Target, a ricin-type beta-trefoil lectin protein from Actinomycetes: MAFTFAIGMAATPASATDVPRVTNGNSGLCLEISGESTANGARATQWGCTGSAHQSWYFKQEFPSFRWRLINNNSGKCLEIADWRTDDGAPARQWDCTGGDNQLWYAIDYPDDGTGAMALVNIHSGKCLEIGGWSTAWGAGASQWSCHKGANQLWNGVPSW

Starting design, a 63-residue minibinder: QYVDSVTPLEPFPTRADAVAAARAEQRADDRYEYLVSAPVTNDDGEELYYVQRVVMKDPNDDR

This is the structural model for those sequences.
């Protein structure tokens, strides 16, 4: 009998956690996958916080580079920037987890802001997850944009946080 | 600006300690931004905060 070490590493280390609410620093609304969709390509948006799984995220750390995968608890899919785009305004969406850098994020605290809210920086583009246009509307889409430390690019509820 | 690279430095047991260290690094070195990680849990279950040396680039400065 071969003792197979599955690469899947079934353990969920303390560096991975469910985050029931990730809220935008400008609007206070929850990051979600629109419409409770489980489909590839479903847009990430902000919405009033409901406590539902499509607004709940599993933050899995990728060692050793302090990179995070954000997995939607409704679909089991990864938050990504669409199509490996690097331009401002490229949409954030869910997609099957591929291991690609467009599905990996730094979570970065700016020491001078004093709030502990985190920027989420896409590793492929180096750009920040935001709600565009400083929108406070329910349903406003999440996108990447050049990092500027504005509250629409800062997120609360990220562990440590 | 966009993040070109992130290099983790020394970890600290609290956010306040990491922030103080990042500010000290920033005072000593203006070539990079010194920022703080989300907490990382080590094998012993301790939450640690890393100072991160970040290279920020402006697309217009790449010309």
């Amino acid at each position: 009998m071969a003792f197979t070490f599955a690469i899947g590493m079934a353990a969920t280390p303390a560096s991975a956690t469910d985050v029931p609410r990730v809220t935008n620093g400008n609007s206070g609304l929850c990051l979600e996958i629109s419409g409770e969709s489980t489909a590839n390509g479903a847009r990430a948006t902000q919405w009033g916080c409901t406590g539902s799984a499509h607004q709940s995220w599993y933050f899995k750390q990728e060692f050793p580079s302090f990179r995070w995968r954000l997995i939607n608890n409704n679909s089991g899919k990864c938050l990504e920037i669409a199509d490996w785009r690097t331009d401002d305004g490229a949409p954030a969406r869910q997609w099957d987890c591929t291991g690609g850098d467009n599905q990996l994020w730094y979570a970065i605290d700016y020491p001078d802001d004093g709030t502990g809210a985190m920027a989420l920086v896409n590793i492929h583009s180096g750009k920040c997850l935001e709600i565009g246009g400083w929108s406070t509307a329910w349903g406003a889409g999440a996108s990447q944009w050049s990092c500027h430390k504005g509250a629409n690019q800062l997120w609360n509820g990220v562990p440590s946080w | 600006q966009y993040v070109d690279s992130v290099t983790p430095l020394e970890p600290f047991p609290t956010r306040a300690d990491a922030v103080a260290a990042a500010r000290a690094e920033q005072r000593a070195d203006d070539r990079y931004e010194y920022l703080v990680s989300a907490p990382v849990t080590n094998d012993d279950g301790e939450e640690l905060y890393y100072v991160q040396r970040v290279v920020m680039k402006d697309p217009n400065d790449d010309r």

The binder pairs backbone to backbone with the target at Gly126, Ala107 and Asp109. Nearby lies a largely hydrophobic target surface that includes Phe66, Trp68, Ile108 and Met118, while the binder's helix faces the target's Asp109, Pro111 and Asp112.

All structures and binding effects here are computed, and none has been measured. Mutations are always in the binder, and each variant is compared with the parent sequence, the best design so far.

## Positions 49 and 50

If the binder carries phenylalanine in place of both Tyr49 and Tyr50, does its binding get stronger?

Prediction: No, it stays about the same. Tyr50 rests against target Phe66 and Tyr49 grazes target Ser160. Neither phenylalanine makes a steady contact, and binder Pro39 leaves Ser160, so these contacts seem dispensable here. The parent stays.

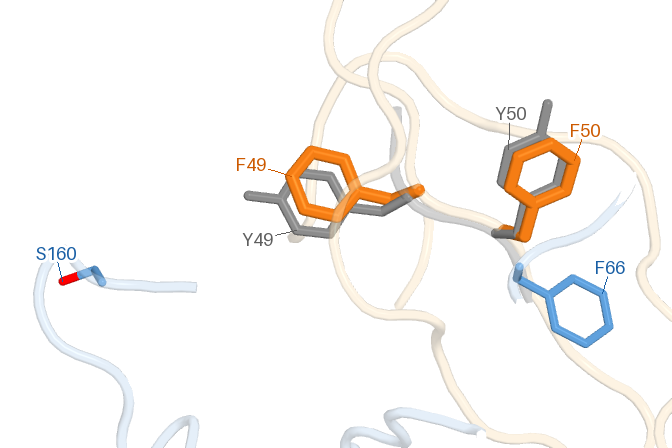
Phenylalanines at 49 and 50 near target Phe66 and Ser160, with old side chains gray, new ones orange and target residues blue. Here and below, any dashes link polar atoms that lie close in one sampled model; the discussion ignores those that don't recur across predictions.

## Positions 36 and 39

Does binding survive histidine in place of Val36 and leucine in place of Pro39?

Prediction: No, it weakens sharply, and no reliable bound structure emerges. In the parent, Val36 shares a backbone hydrogen bond with target Asp109, and Pro39 meets target Ser160. Histidine may fit the paired strand poorly, or the loop may need proline's rigidity.

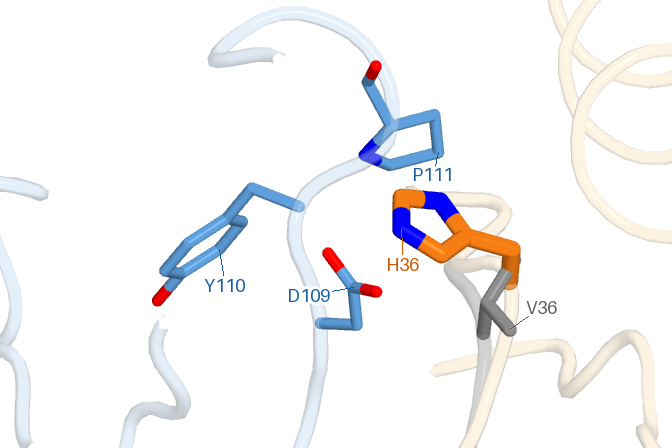
Histidine at 36, overlaid on the parent's pose, with target Asp109, Tyr110 and Pro111.

## Positions 2, 15 and 49

Do glutamine in place of Tyr2, serine in place of Arg15 and arginine in place of Tyr49 make the binder stick better?

Prediction: No, binding gets worse, and the binder's placement is uncertain. Tyr2 lies against target Gly126, and Tyr49 is peripheral. One plausible cost is Arg15's salt bridge to target Asp109, which serine cannot form.

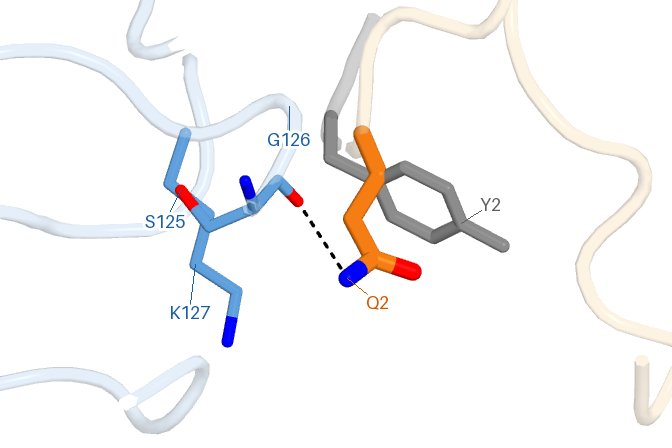
Glutamine at 2 with target Ser125, Gly126 and Lys127.

## Positions 36 and 50

Is the variant with isoleucine in place of Val36 and methionine in place of Tyr50 an improvement or a regression?

Prediction: An improvement. Ile36 keeps the backbone bond to target Asp109 and, one carbon larger, also presses against Asp109 and Pro111. Met50 maintains contact with target Phe66, and binder Val40 gains target Trp68. The added packing seems to outweigh a lost hydrogen bond from binder Arg23 to Pro111. This becomes the parent sequence.

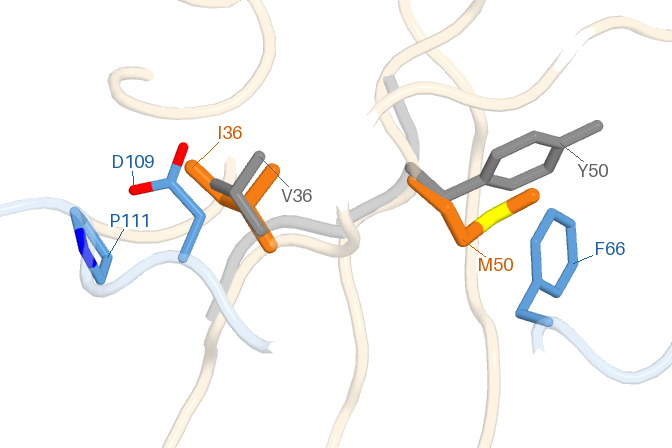
Isoleucine at 36 and methionine at 50 with target Phe66, Asp109 and Pro111.

## Positions 1, 37 and 38

Do histidine in place of Gln1, arginine in place of Ser37 and isoleucine in place of Ala38 improve on the parent?

Prediction: No, they are a big step backward, with no dependable pose. In the parent, Gln1 and Ala38 bond through their backbones to target Cys147 and Ala107, and Ser37 only skims the surface. Ala38 also nestles against target Trp68 and Met118, so larger side chains may crowd this stretch.

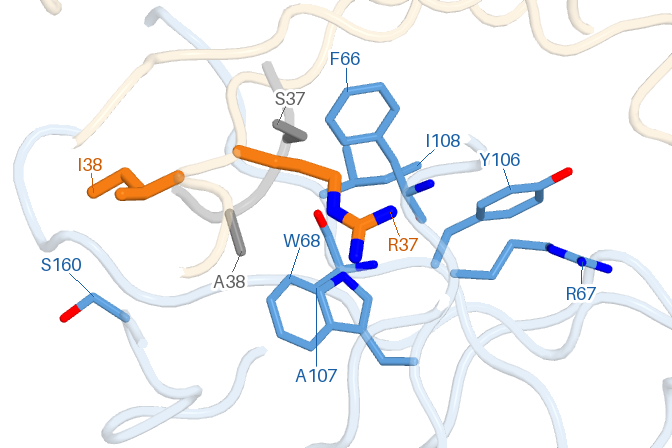
Arginine at 37 and isoleucine at 38, overlaid on the parent's pose, with target Phe66, Trp68 and Ala107.

## Positions 8, 36 and 47

Are methionine in place of Pro8, serine in place of Ile36 and arginine in place of Glu47 favourable for binding?

Prediction: No, strongly unfavourable, and the complex cannot be modelled with confidence. Glu47 has no steady contact to lose, but Pro8 sits on target Phe66 and Ile36 on target Asp109 and Pro111. Small, polar serine probably cannot replace that packing.

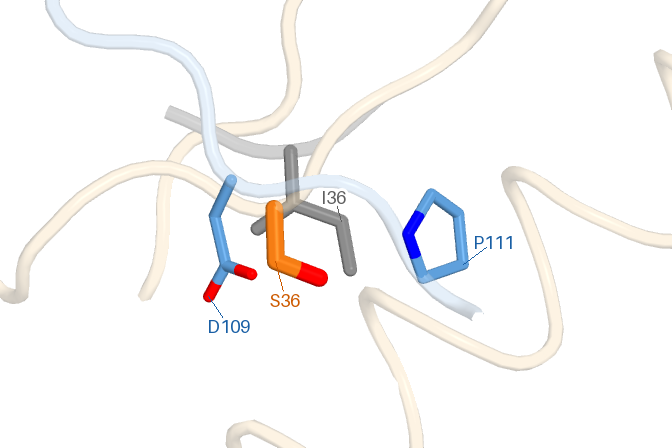
Serine at 36, overlaid on the parent's pose, with target Asp109 and Pro111.

## Positions 22, 23 and 33

Does binding strengthen with aspartate in place of both Ala22 and Arg23, and glutamine in place of Glu33?

Prediction: No, it weakens greatly, leaving no trustworthy pose. The parent's salt bridges, Arg23 to target Asp112 and Glu33 to target Lys149, become impossible. Ala22 brushes target Pro111, so both new aspartates would face an acidic loop that probably repels them.

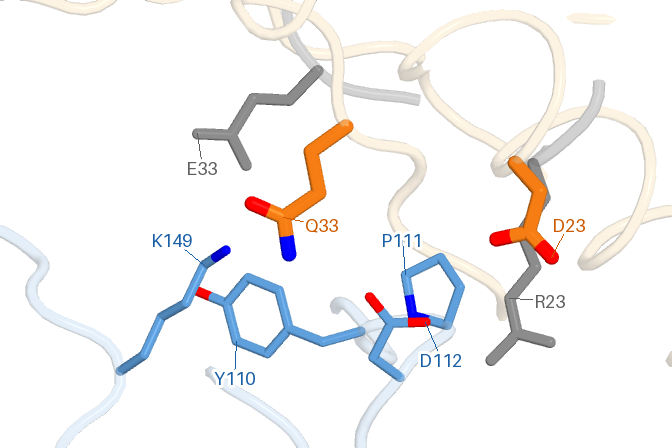
Aspartate at 23 and glutamine at 33, overlaid on the parent's pose, with target Asp112 and Lys149.

## Positions 47 and 49

Does binding hold up with arginine in place of Glu47 and proline in place of Tyr49?

Prediction: Yes, and it improves. Neither old residue holds a steady contact in the parent. Arg47 now hydrogen-bonds to the backbone of target Ser160, and Pro49 lies against target Trp161, a common pairing of proline with an aromatic ring. Arg47's earlier poor showing may therefore reflect its companion mutations. Both changes carry forward.

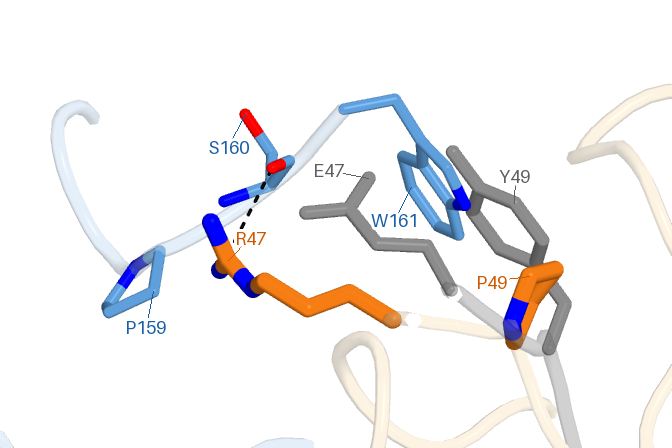
Arginine at 47 and proline at 49 with target Pro159, Ser160 and Trp161.

## Positions 2, 22 and 52

Does the binder hold on better with arginine in place of Tyr2, serine in place of Ala22 and leucine in place of Gln52?

Prediction: Yes, binding improves. Positions 2 and 22 keep their contacts with target Gly126 and, faintly, Pro111. Leu52 settles on target Phe66, which glutamine only grazed, and hydrophobic cover there plausibly helps. Binder Met50 also regains Phe66, and binder Pro59 reaches target Ser146. All three mutations join the parent sequence.

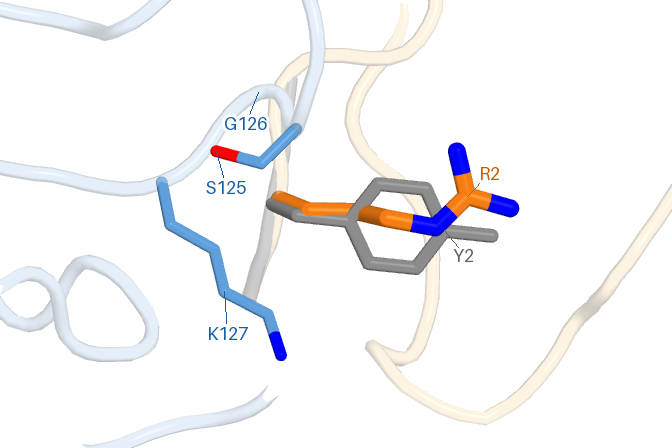
Arginine at 2 with target Ser125, Gly126 and Lys127.

## Positions 15 and 47

Is glutamate in place of Arg15, with threonine in place of Arg47, a gain or a loss?

Prediction: A large loss, with no convincing bound structure. In this parent, Arg47 only brushes the target, whereas Arg15 packs and forms a salt bridge with target Asp109. Putting like charges together there is the likelier cause.

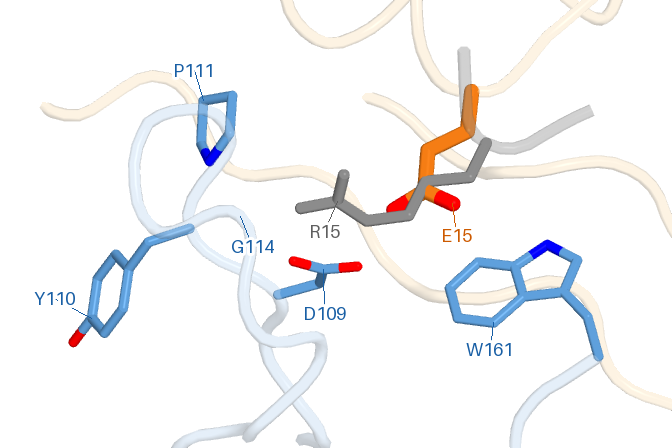
Glutamate at 15, overlaid on the parent's pose, with target Asp109, Tyr110 and Pro111.

## Positions 19 and 35

Is the variant with alanine in place of Val19 and glutamine in place of Leu35 an advance on the parent?

Prediction: No, it falls far behind. Position 19 still touches target Pro111, and position 35 still touches target Ile108 and Tyr110, but the pose shifts and binder Met50 leaves target Phe66. Smaller or more polar side chains presumably seat less well on these nonpolar surfaces.

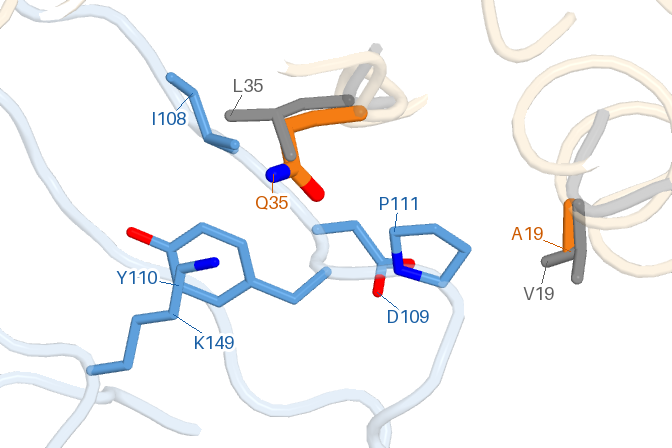
Alanine at 19 and glutamine at 35 with target Ile108, Tyr110 and Pro111.

## Positions 36 and 39 revisited

Is valine in place of Ile36, with alanine in place of Pro39, a favourable change?

Prediction: No, unfavourable. Val36 keeps target Asp109 but loses Pro111, and Ala39 keeps target Trp161 but loses Ser160. Binder Val3 also leaves target Tyr106. New contacts, from binder Arg23 to Pro111 and Leu52 to target Ile108, apparently do not compensate.

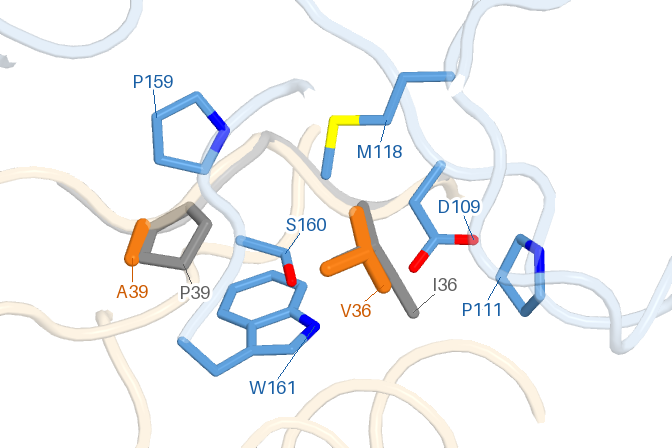
Valine at 36 and alanine at 39 with target Asp109, Pro111, Ser160 and Trp161.

## Positions 6, 41 and 47

Would methionine in place of Val6, serine in place of Thr41 and tyrosine in place of Arg47 tighten binding?

Prediction: No, it becomes much weaker, and the pose is unresolved. In the parent, Val6 fits against target Phe66 and Tyr106, Thr41 hydrogen-bonds to target Ala14 and Gln61, and Arg47 is marginal. Losing two beta-branched residues, which suit strands, may unsettle the binder's sheet.

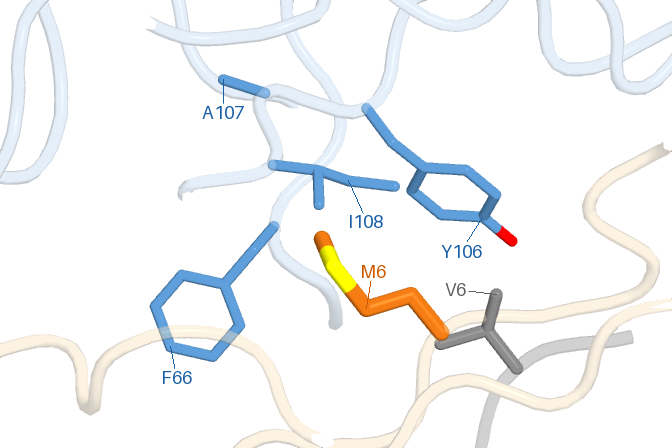
Methionine at 6 with target Phe66, Tyr106, Ala107 and Ile108.

## Positions 2, 22 and 36

Does binding survive tyrosine in place of Arg2, alanine in place of Ser22 and valine in place of Ile36?

Prediction: Yes, roughly intact. Tyr2 adds target Lys127 to its Gly126 contact, Ala22 still skims target Pro111, and Val36 loses Pro111. Contacts with target Tyr106, Phe66 and Ser146 also thin out, so the contacts alone do not explain the tie. It does point toward Leu52 in the earlier gain, and toward Ala39 in the earlier loss with Val36. The parent stays.

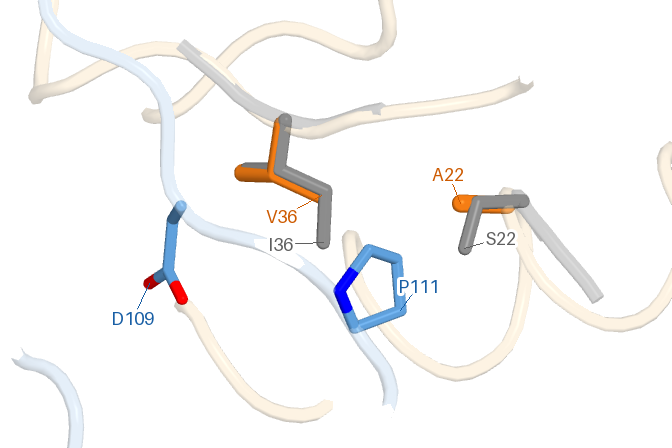
Alanine at 22 and valine at 36 with target Asp109 and Pro111.

## Positions 15 and 38

Do asparagine in place of Arg15 and arginine in place of Ala38 give the binder a better grip?

Prediction: No, binding gets far worse. Asn15 loses the salt bridge to target Asp109 and touches nothing steadily. Arg38 keeps target Met118 but gives up Trp68 and the backbone bond to Ala107, probably because it is too bulky to let the chains approach.

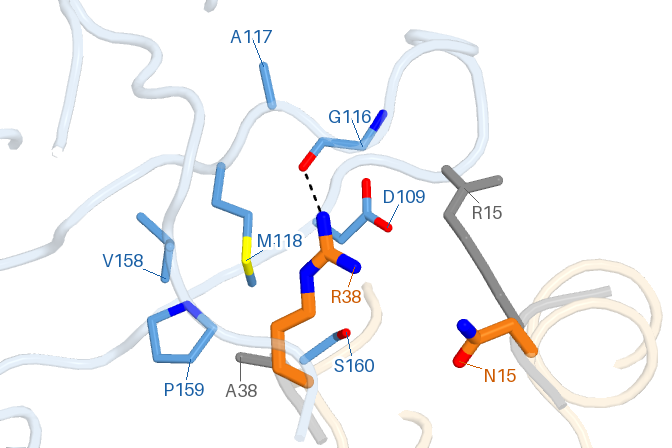
Asparagine at 15 and arginine at 38 with target Asp109 and Met118.

## Positions 14, 39 and 52

Do isoleucine in place of Thr14, glutamate in place of Pro39 and aspartate in place of Leu52 mark progress or regression?

Prediction: A severe regression, with no reliable pose. Thr14 has no steady contact in the parent, but Pro39 rests on target Ser160 and Trp161, and Leu52 on target Phe66. Burying acidic groups against those aromatic rings is probably costly.

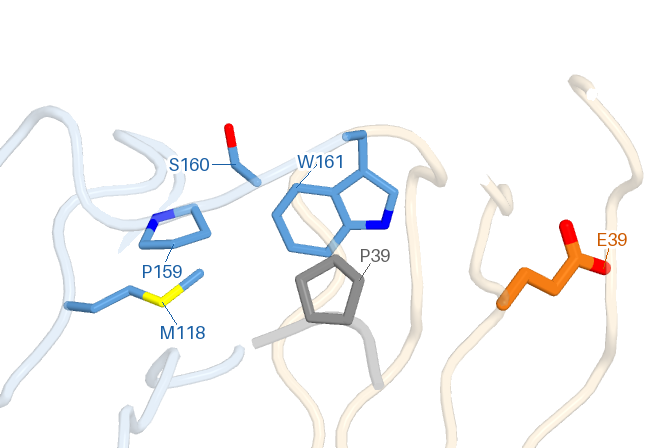
Glutamate at 39, overlaid on the parent's pose, with target Met118, Ser160 and Trp161.

## Positions 22, 40 and 50

Do glycine in place of Ser22, leucine in place of Val40 and arginine in place of Met50 improve on the parent?

Prediction: No, they are a major setback. Gly22 loses a faint contact with target Pro111 and may loosen the helix. Leu40 keeps target Phe66 and Trp68 while trading Ser65 for Gln61. Arg50 and binder Leu52 both leave Phe66, suggesting that charge disrupts this hydrophobic cluster.

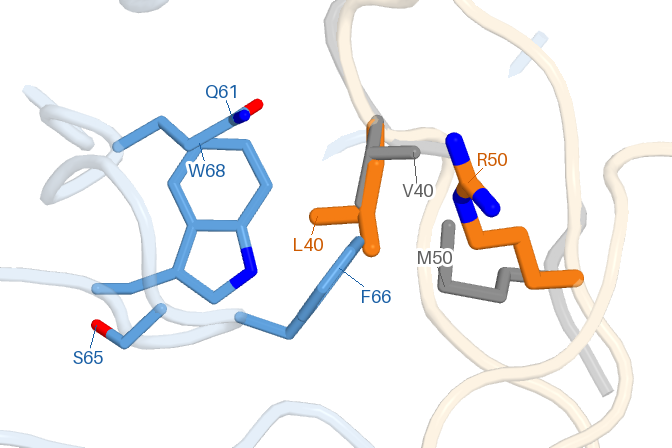
Leucine at 40 and arginine at 50 with target Gln61, Ser65, Phe66 and Trp68.

## What this target wants

The best design overall: QRVDSVTPLEPFPTRADAVAASRAEQRADDRYEYLISAPVTNDDGERLPMVLRVVMKDPNDDR

It carries Arg2, Ser22, Ile36, Arg47, Pro49, Met50 and Leu52. Its interface is modelled with confidence, and its predicted binding is far better than the starting design's.

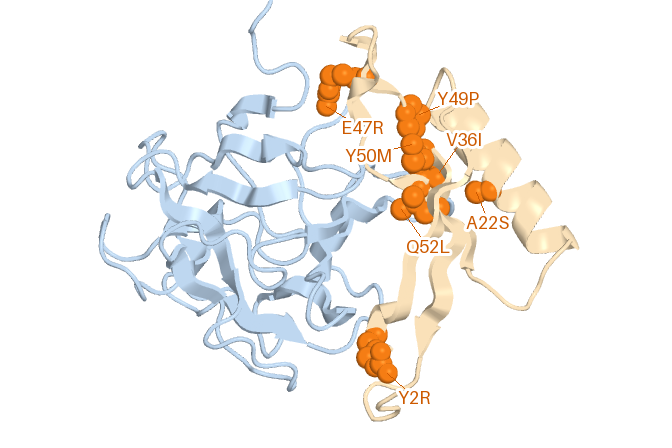
The final complex, target pale blue and binder pale orange, with side chains changed from the start as orange spheres.

Since the mutations come in groups, individual roles are inferred. The predictions favor preserving backbone pairing at binder positions 1, 3, 36 and 38, with isoleucine or valine at 36 and a small alanine at 38. They favor arginines at 15 and 23 facing target Asp109 and Asp112, and nonpolar Val19 and Leu35 over target Pro111, Ile108 and Tyr110.

Target Phe66 suits a hydrophobic cluster from binder positions 6, 8, 40, 50 and 52, and target Trp161 suits prolines at 39 and 49. Position 2 accepts tyrosine or arginine, and 22 alanine or serine. The changes to avoid are acids facing the target's aspartates, charges against its aromatic rings, polar residues at 35 or 36, and bulk at 38.